Designing a minibinder against a Chloroflexota glutaredoxin

A loop cysteine, the first of the closely spaced pair typical of glutaredoxins, marks one edge of the site on this target, a glutaredoxin family protein from Chloroflexota. Every structure and outcome described here is computed rather than measured.

The target sequence is: MATQTKTIVLYTKKENCPDCEVAKRFLADHNIGYESKDVVENRDYMLELVQNYRSMSVPTLVVDGQAVIGFKKDEYEELLGL

The starting binder, 77 residues long, is: EEKYYLGILYDRGEGDKYRFTLFIYDENNKLQFEITVDDYDNLSDEDKEEIEEVAKKFGFSVEEVEEAIKEAREFAR

Folding the sequences together gives this model.
Amino acid sequence: MATQTKTIVLYTKKENCPDCEVAKRFLADHNIGYESKDVVENRDYMLELVQNYRSMSVPTLVVDGQAVIGFKKDEYEELLGL
Amino acid sequence: EEKYYLGILYDRGEGDKYRFTLFIYDENNKLQFEITVDDYDNLSDEDKEEIEEVAKKFGFSVEEVEEAIKEAREFAR
Repeated sequence: MATQTKTIVLYTKKENCPDCEVAKRFLADHNIGYESKDVVENRDYMLELVQNYRSMSVPTLVVDGQAVIGFKKDEYEELLGL
Repeated sequence: EEKYYLGILYDRGEGDKYRFTLFIYDENNKLQFEITVDDYDNLSDEDKEEIEEVAKKFGFSVEEVEEAIKEAREFAR
């Protein structure tokens, strides 16, 4: 059973988040697979965002535990090896 | 005995403006209410009144909401 893999997670919200849509588009354009965690729909994801990554902002991208708060194209590129 | 929890996001709005979103979750961590203010630094009297009315509906005082917003803003810095 393989439960330990590199993960790419995007903390996001469905409505009223233009930068969330930009981040999703960026990842799709580069064929990056990721798990989407909607912090509005599930408080557990909101708690993860705050407690684990010290972020109260969406989008927040996490690659193998390293977070980029907000959409920052150059940081996304660096973290994702693009 | 319905218990509710506040969640707040403080993030970038349009341009150089900052946005906050207040969420109210139930005991099962499911969303009950959401309000977004697109220009936190220029909060209108109407926005303040709406936030206050919602807070009261779910059993929060205005002071509790204001403190939660302040903490989120400081935390995000």

Substitutions always refer to the binder, while three-letter names refer to the target unless marked as the binder's. Beyond the cysteine, Cys17, lie a loop running from Arg54 to Val58 and a patch formed by Val39, Val40, Arg43 and Met46. The binder meets them with its first two strands, a loop and its second helix. Each variant is compared with the working design, the best so far.

The first variant is L9I/N29G/E34K/F75Q. Binder Leu9 rests against Val39, Met46, Met56 and Val58, and binder Asn29 hydrogen-bonds to Arg43 and Asp44. Binder Glu34 grazes Glu15 and Val40, while binder Phe75 lies on Arg54 and Met56. Introducing these substitutions leaves predicted affinity about the same, and the working design stands. Isoleucine keeps the leucine's partners, glycine gives up the asparagine's bonds, and glutamine bonds to the backbone of Arg54 and Met56. Gains and losses may cancel.

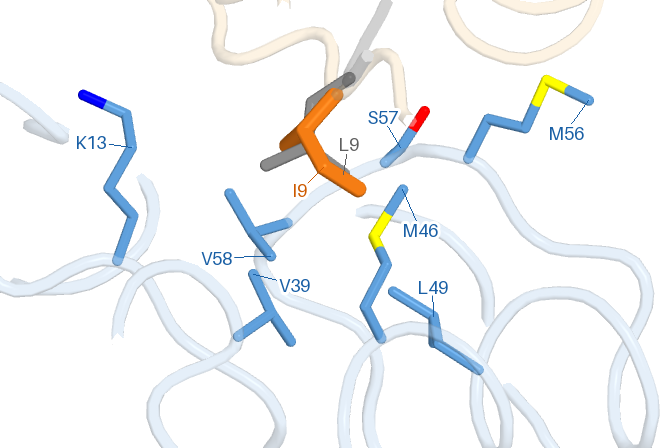
L9I is shown near Val39, Met46, Met56 and Val58, with the old side chain gray, the new one orange and target residues blue. Here and below, any dashes link polar atoms that lie close in one sampled model; a bond that most other predictions lack is treated as absent in the text.

In Y5E/E27K/V54M/F75E, only binder Tyr5, on Arg43, and binder Phe75, on Arg54 and Met56, start with steady contacts. The variant leaves the modelled hold looser, with no reliable placement of the binder. Trading two aromatic faces for carboxylates may cost too much packing.

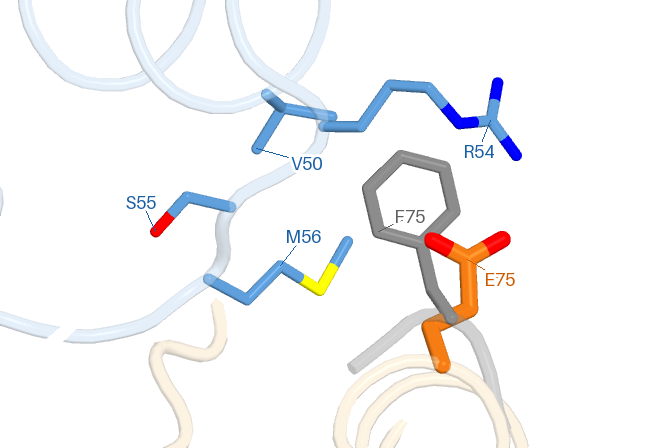
F75E is laid onto the earlier design's pose beside Arg54, Ser55 and Met56.

L9Y/Y25D replaces the leucine in the hydrophobic patch and binder Tyr25, which lies against Arg43 and bonds to the Val39 backbone. The pair weakens the predicted association, and the model finds no convincing arrangement. Tyrosine may crowd the patch, and aspartate is probably too short to bridge to Val39.

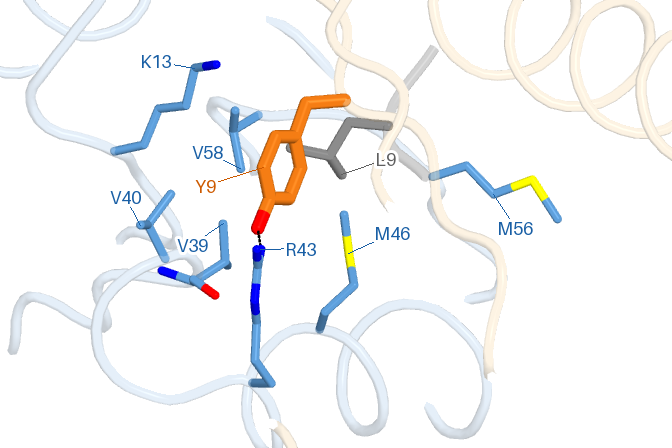
L9Y is shown among Val39, Met46, Met56 and Val58.

D11E/F75G alters an aspartate that brushes Val58 and the phenylalanine on Arg54 and Met56. According to the model, binding decreases and the complex becomes uncertain. Glycine offers nothing to cover Met56 and may unsettle the helix, though the glutamate could contribute too.

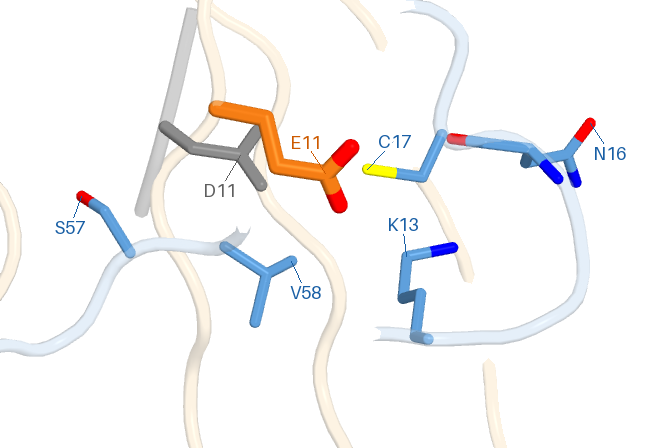
D11E is shown near Asn16, Cys17 and Val58.

F23W/Y25F/F75A changes the binder aromatics that touch Val40, the Val39 and Arg43 pair, and the Met56 loop, respectively. Predicted binding is worse, without a dependable pose. Added bulk, a missing hydroxyl and a missing ring are all possible causes.

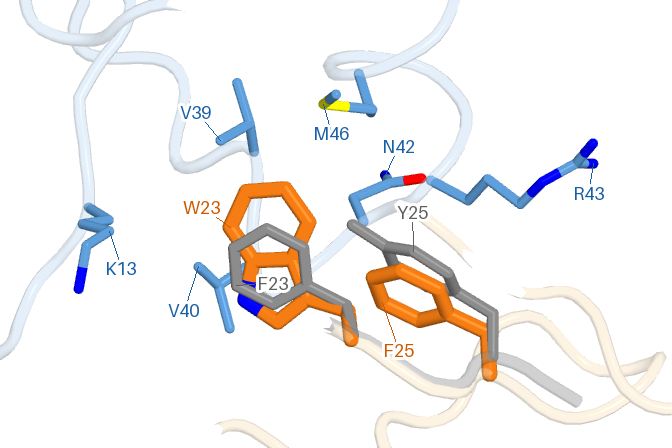
Y25F and F23W are laid onto the earlier design's pose near Val39, Val40 and Arg43.

F23Q/K30A/L31Q replaces two binder side chains resting on Val40 and a lysine with no steady partner. Introducing it lowers predicted affinity, and no clear binding mode emerges. Polar amides are probably poor cover for a valine.

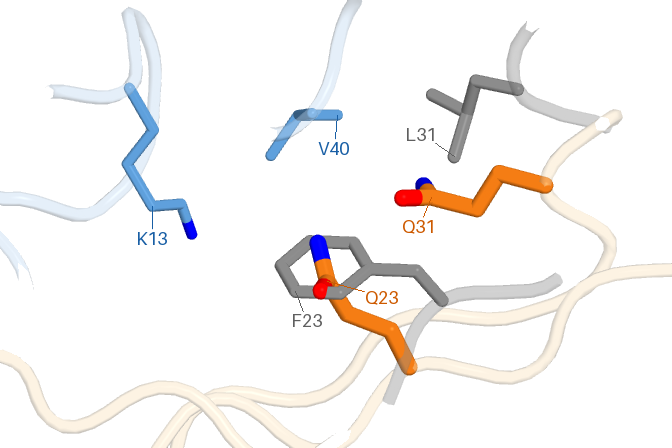
F23Q and L31Q are shown with Lys13 and Val40.

I8A/L31P changes an isoleucine that skims Met46 and Met56 and the loop leucine on Val40. It leaves the predicted hold far tighter and becomes the working design. Proline sits against Glu41, while alanine stays at the margin. Elsewhere, binder Leu9 reaches Lys13, binder Phe23 reaches Met46, and binder Asp11 bonds to the Val58 backbone. A stiffer loop or a smaller strand residue may let the sheet settle closer, but the two effects cannot be separated.

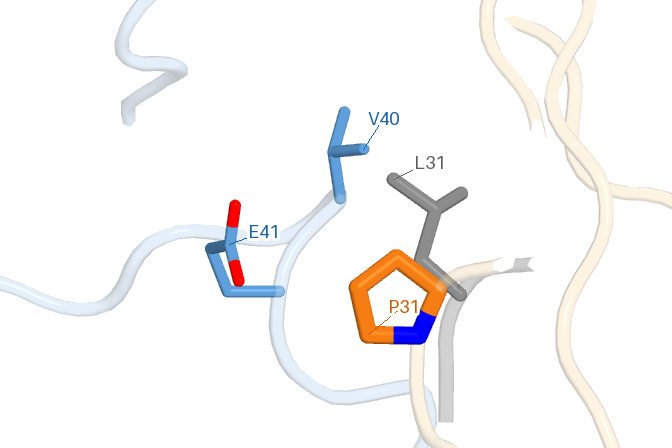
L31P is shown beside Val40 and Glu41.

A8W/L9F/Y10T/Y25D alters that marginal alanine, the leucine in the patch, the tyrosine on Val39, Val40 and Arg43, and binder Tyr10, whose backbone bonds to Met56 and Ser57. It greatly weakens the predicted association, leaving no credible pose. Two larger rings may obstruct the strand's approach just as the second strand loses its bond to Val39.

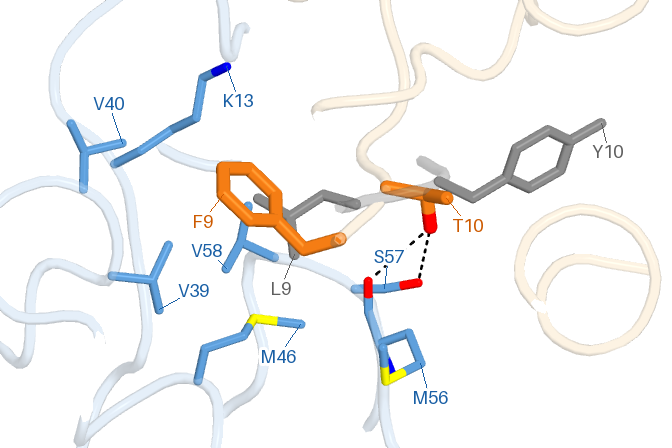
L9F and Y10T are shown near Met46, Met56, Ser57 and Val58.

In G7M/D11N/F23V, the glycine has no steady contact, the aspartate bonds to the Val58 backbone, and the phenylalanine covers Val40 and Met46. According to the model, binding increases, and all three substitutions are carried forward. Methionine spans Arg43, Met46 and Leu47, asparagine bonds to the Asn16 backbone and touches Cys17 and Val58, and valine retains Val40. Binder Tyr10 adds a backbone bond to Val58, although binder Leu9 loses Val39, Met56 and Val58. The flexible methionine plausibly fills space that glycine leaves empty, taking over Met46 from the phenylalanine.

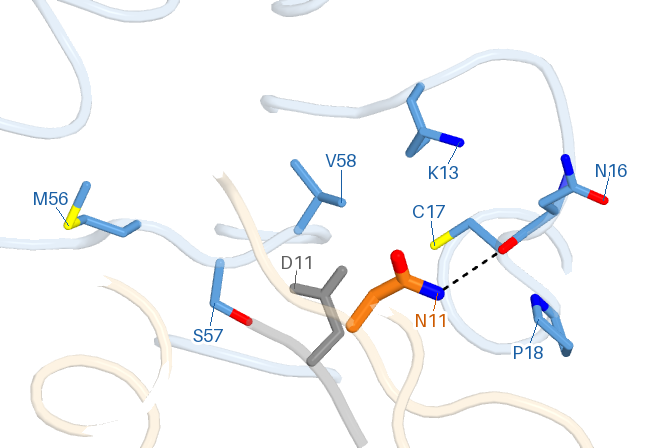
D11N is shown near Asn16, Cys17 and Val58.

Y10F/N28K/N29G changes the tyrosine paired with the Met56 to Val58 stretch, an asparagine without steady contacts, and the asparagine bonded to Arg43 and Asp44. Predicted binding is worse. Each of positions 10 and 29 keeps only its backbone pairing, with Met56 and Arg43 respectively, and binder Met7 slips off Arg43 and Leu47. A new bond from binder Thr36 to Lys13 apparently does not compensate.

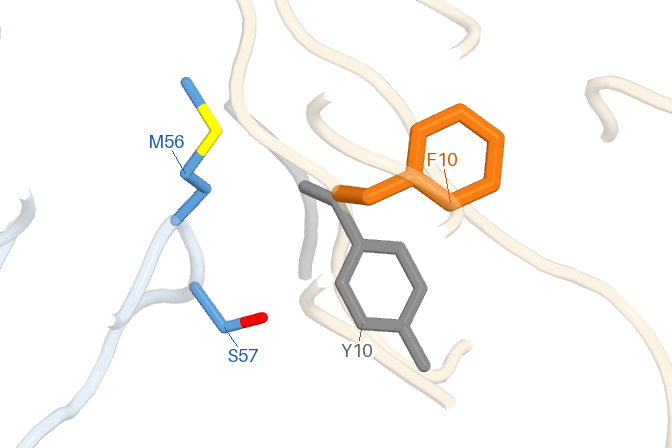
Y10F is shown beside Met56 and Ser57.

A8S/N11A/Y25L/F75Y replaces the marginal alanine and the residues engaging Asn16 and Cys17, Val39 and Arg43, and Arg54 and Met56. Introducing it sharply lowers predicted affinity, and the binder's placement becomes unreliable. Alanine and leucine cannot make the side-chain hydrogen bonds they replace, which may explain the loss.

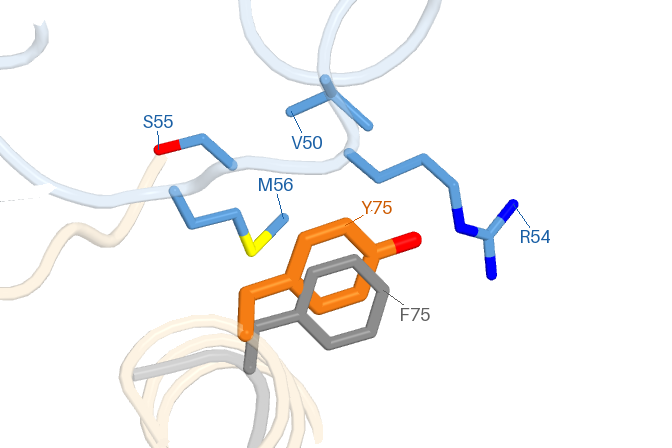
F75Y is shown near Arg54, Ser55 and Met56.

Y5Q/A8M changes the tyrosine lying on Arg43 and the alanine near Met46 and Met56. It leaves the modelled hold looser. Both new residues keep the same partners, so the contacts do not explain the drop.

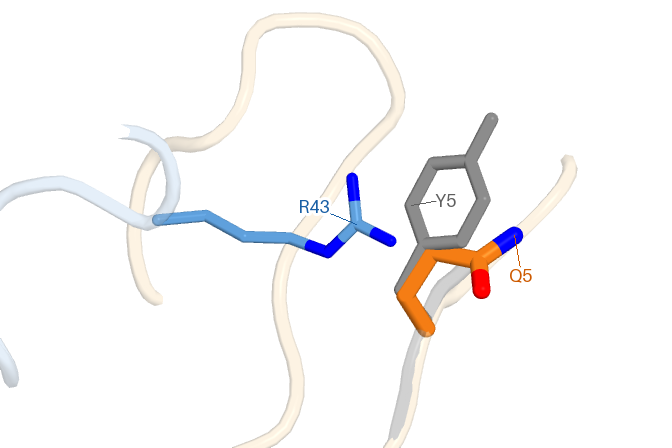
Y5Q is shown against Arg43.

Y5H/N29F alters two residues on Arg43, the asparagine also bonding to Asp44. It weakens the predicted association. Both new rings touch Arg43, but the asparagine's side-chain bonds disappear. Binder Leu9 regains Val39 and Val58, while binder Met7 loses Arg43 and Leu47 and binder Tyr10 loses its bond to Ser57. Packing seems an incomplete replacement for the polar contacts here.

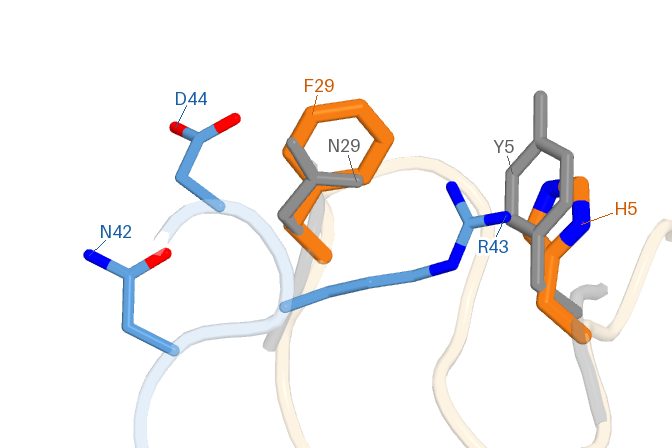
N29F and Y5H are shown near Arg43 and Asp44.

G13V/F20L/Y40L/F58Y changes a glycine just within reach of Pro18 and three residues with no steady target contact. According to the model, binding increases, and this becomes the working design. Valine now rests on Pro18, a natural match of small hydrophobic surfaces. It is the only new side chain at the interface, but the others could help through the binder's fold.

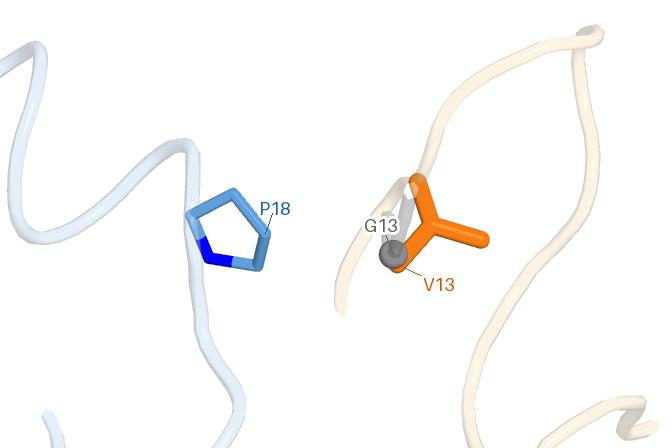
G13V is shown beside Pro18.

A8Y/Y10Q/R19E/Y25A replaces the marginal alanine, the tyrosine along Met56 and Ser57, an arginine bonded to the Asn16 backbone, and the tyrosine bonded to Val39. Predicted binding is far worse. Glutamine keeps the backbone pairing but no longer covers Met56, and alanine loses the Val39 bond. Glutamate forms a salt bridge with Lys13, yet binder Glu34 loses its own, and binder Leu9 and Thr21 leave that lysine. The new charge pair appears merely to displace existing contacts.

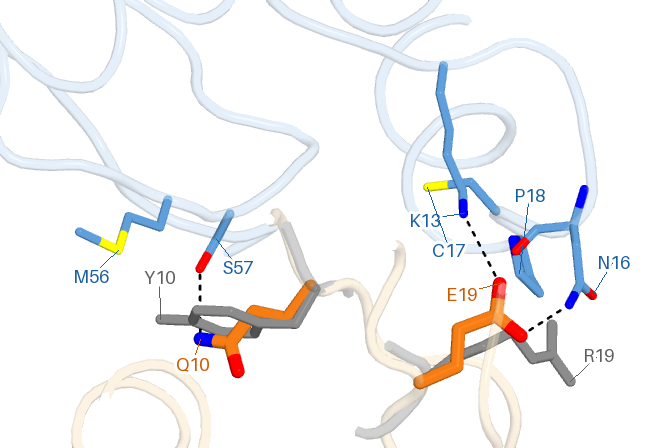
Y10Q and R19E are shown near Lys13, Asn16, Met56 and Ser57.

Y5E/I24V/A72L/F75A changes the tyrosine on Arg43, an isoleucine without steady contacts, an alanine grazing Met56, and the phenylalanine across Arg54, Ser55 and Met56. Introducing it lowers predicted affinity greatly. Glutamate pairs with Arg43 and leucine reaches Met56, but the new alanine hardly meets the loop. Binder Met7 also loses Arg43, as does the side-chain bond from binder Asn29. The leucine probably cannot stand in for the broad ring.

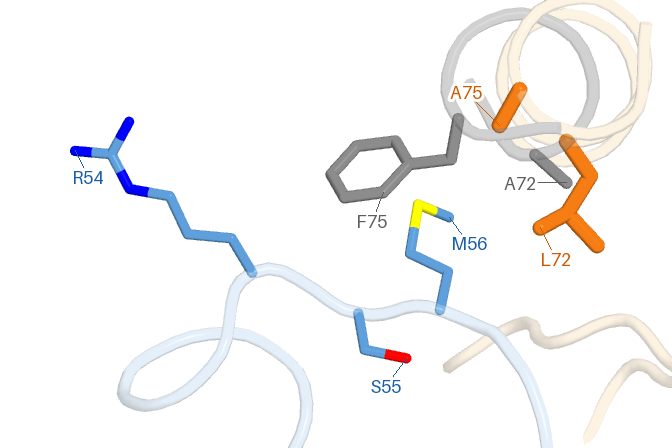
F75A and A72L are shown near Arg54, Ser55 and Met56.

Y5E/L9I replaces the tyrosine on Arg43 and the leucine now touching Lys13 and Met46. It leaves the predicted hold looser. Glutamate again bridges to Arg43, and isoleucine exchanges Lys13 for Val39, Met56, Ser57 and Val58. The contacts alone do not account for this, though an exposed salt bridge may be worth less than an aromatic ring against arginine.

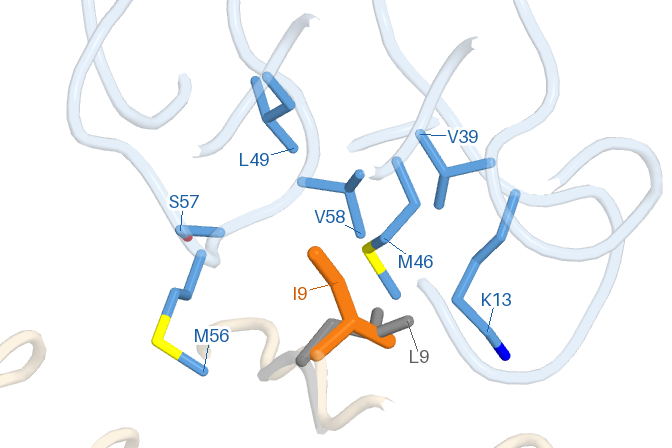
L9I is shown among Lys13, Val39, Met46, Met56 and Val58.

N29G/A72L changes the asparagine bonded to Arg43 and Asp44 and the alanine near Met56. It weakens the predicted association. Leucine touches Met56, but glycine keeps only the backbone bond to Arg43, binder Met7 leaves that arginine, and binder Phe75 leaves Ser55. The lost bonds may matter, although N29G is tolerated amid the other changes of the first variant.

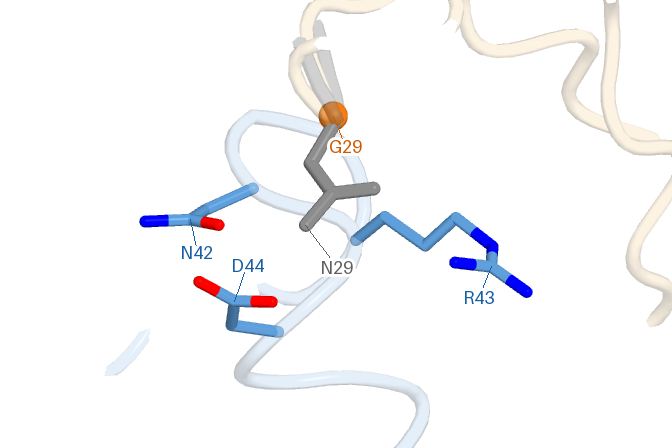
N29G is shown beside Arg43 and Asp44.

The best design overall carries G7M/I8A/D11N/G13V/F20L/F23V/L31P/Y40L/F58Y. It is predicted to bind far better than the start, with a confidently modelled interface.

Its sequence is: EEKYYLMALYNRVEGDKYRLTLVIYDENNKPQFEITVDDLDNLSDEDKEEIEEVAKKYGFSVEEVEEAIKEAREFAR

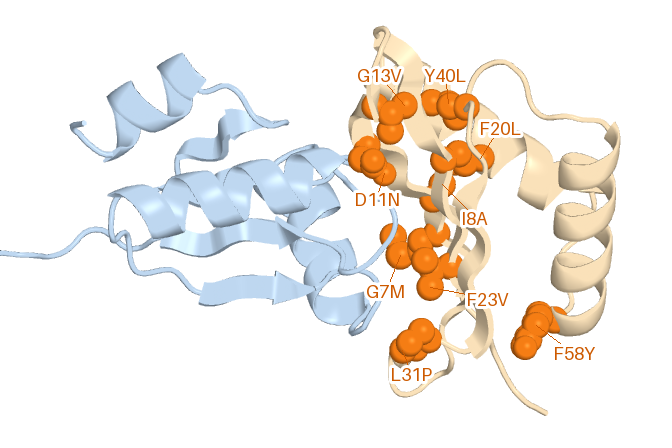
The final complex is shown with the target pale blue, the binder pale orange and side chains that differ from the start as orange spheres.

The predictions favor a binder strand that pairs with the backbone of Met56 and Val58, with tyrosine at binder position 10 and a small residue at 8. Around it they favor methionine at 7 for Met46 and Leu47, leucine at 9, asparagine at 11 beside Cys17, and valine at 13 on Pro18. Arg43 is best served by tyrosines at 5 and 25, the latter also bonding to Val39, and by asparagine at 29. Val40 suits compact nonpolar residues, valine at 23 and proline at 31. Phenylalanine at 75 covers the Met56 loop, though a variant with glutamine there holds level. The final model also pairs binder Arg12 with Asp19 and binder Glu34 with Lys13.

The predictions disfavor variants that replace either tyrosine on Arg43, put rings at 8 or 9, set glutamines against Val40, or shrink position 75 to alanine or glycine. New salt bridges do not rescue variants that give up aromatic contacts. Since every variant combines substitutions, these preferences are inferences, and none is established for a single position alone.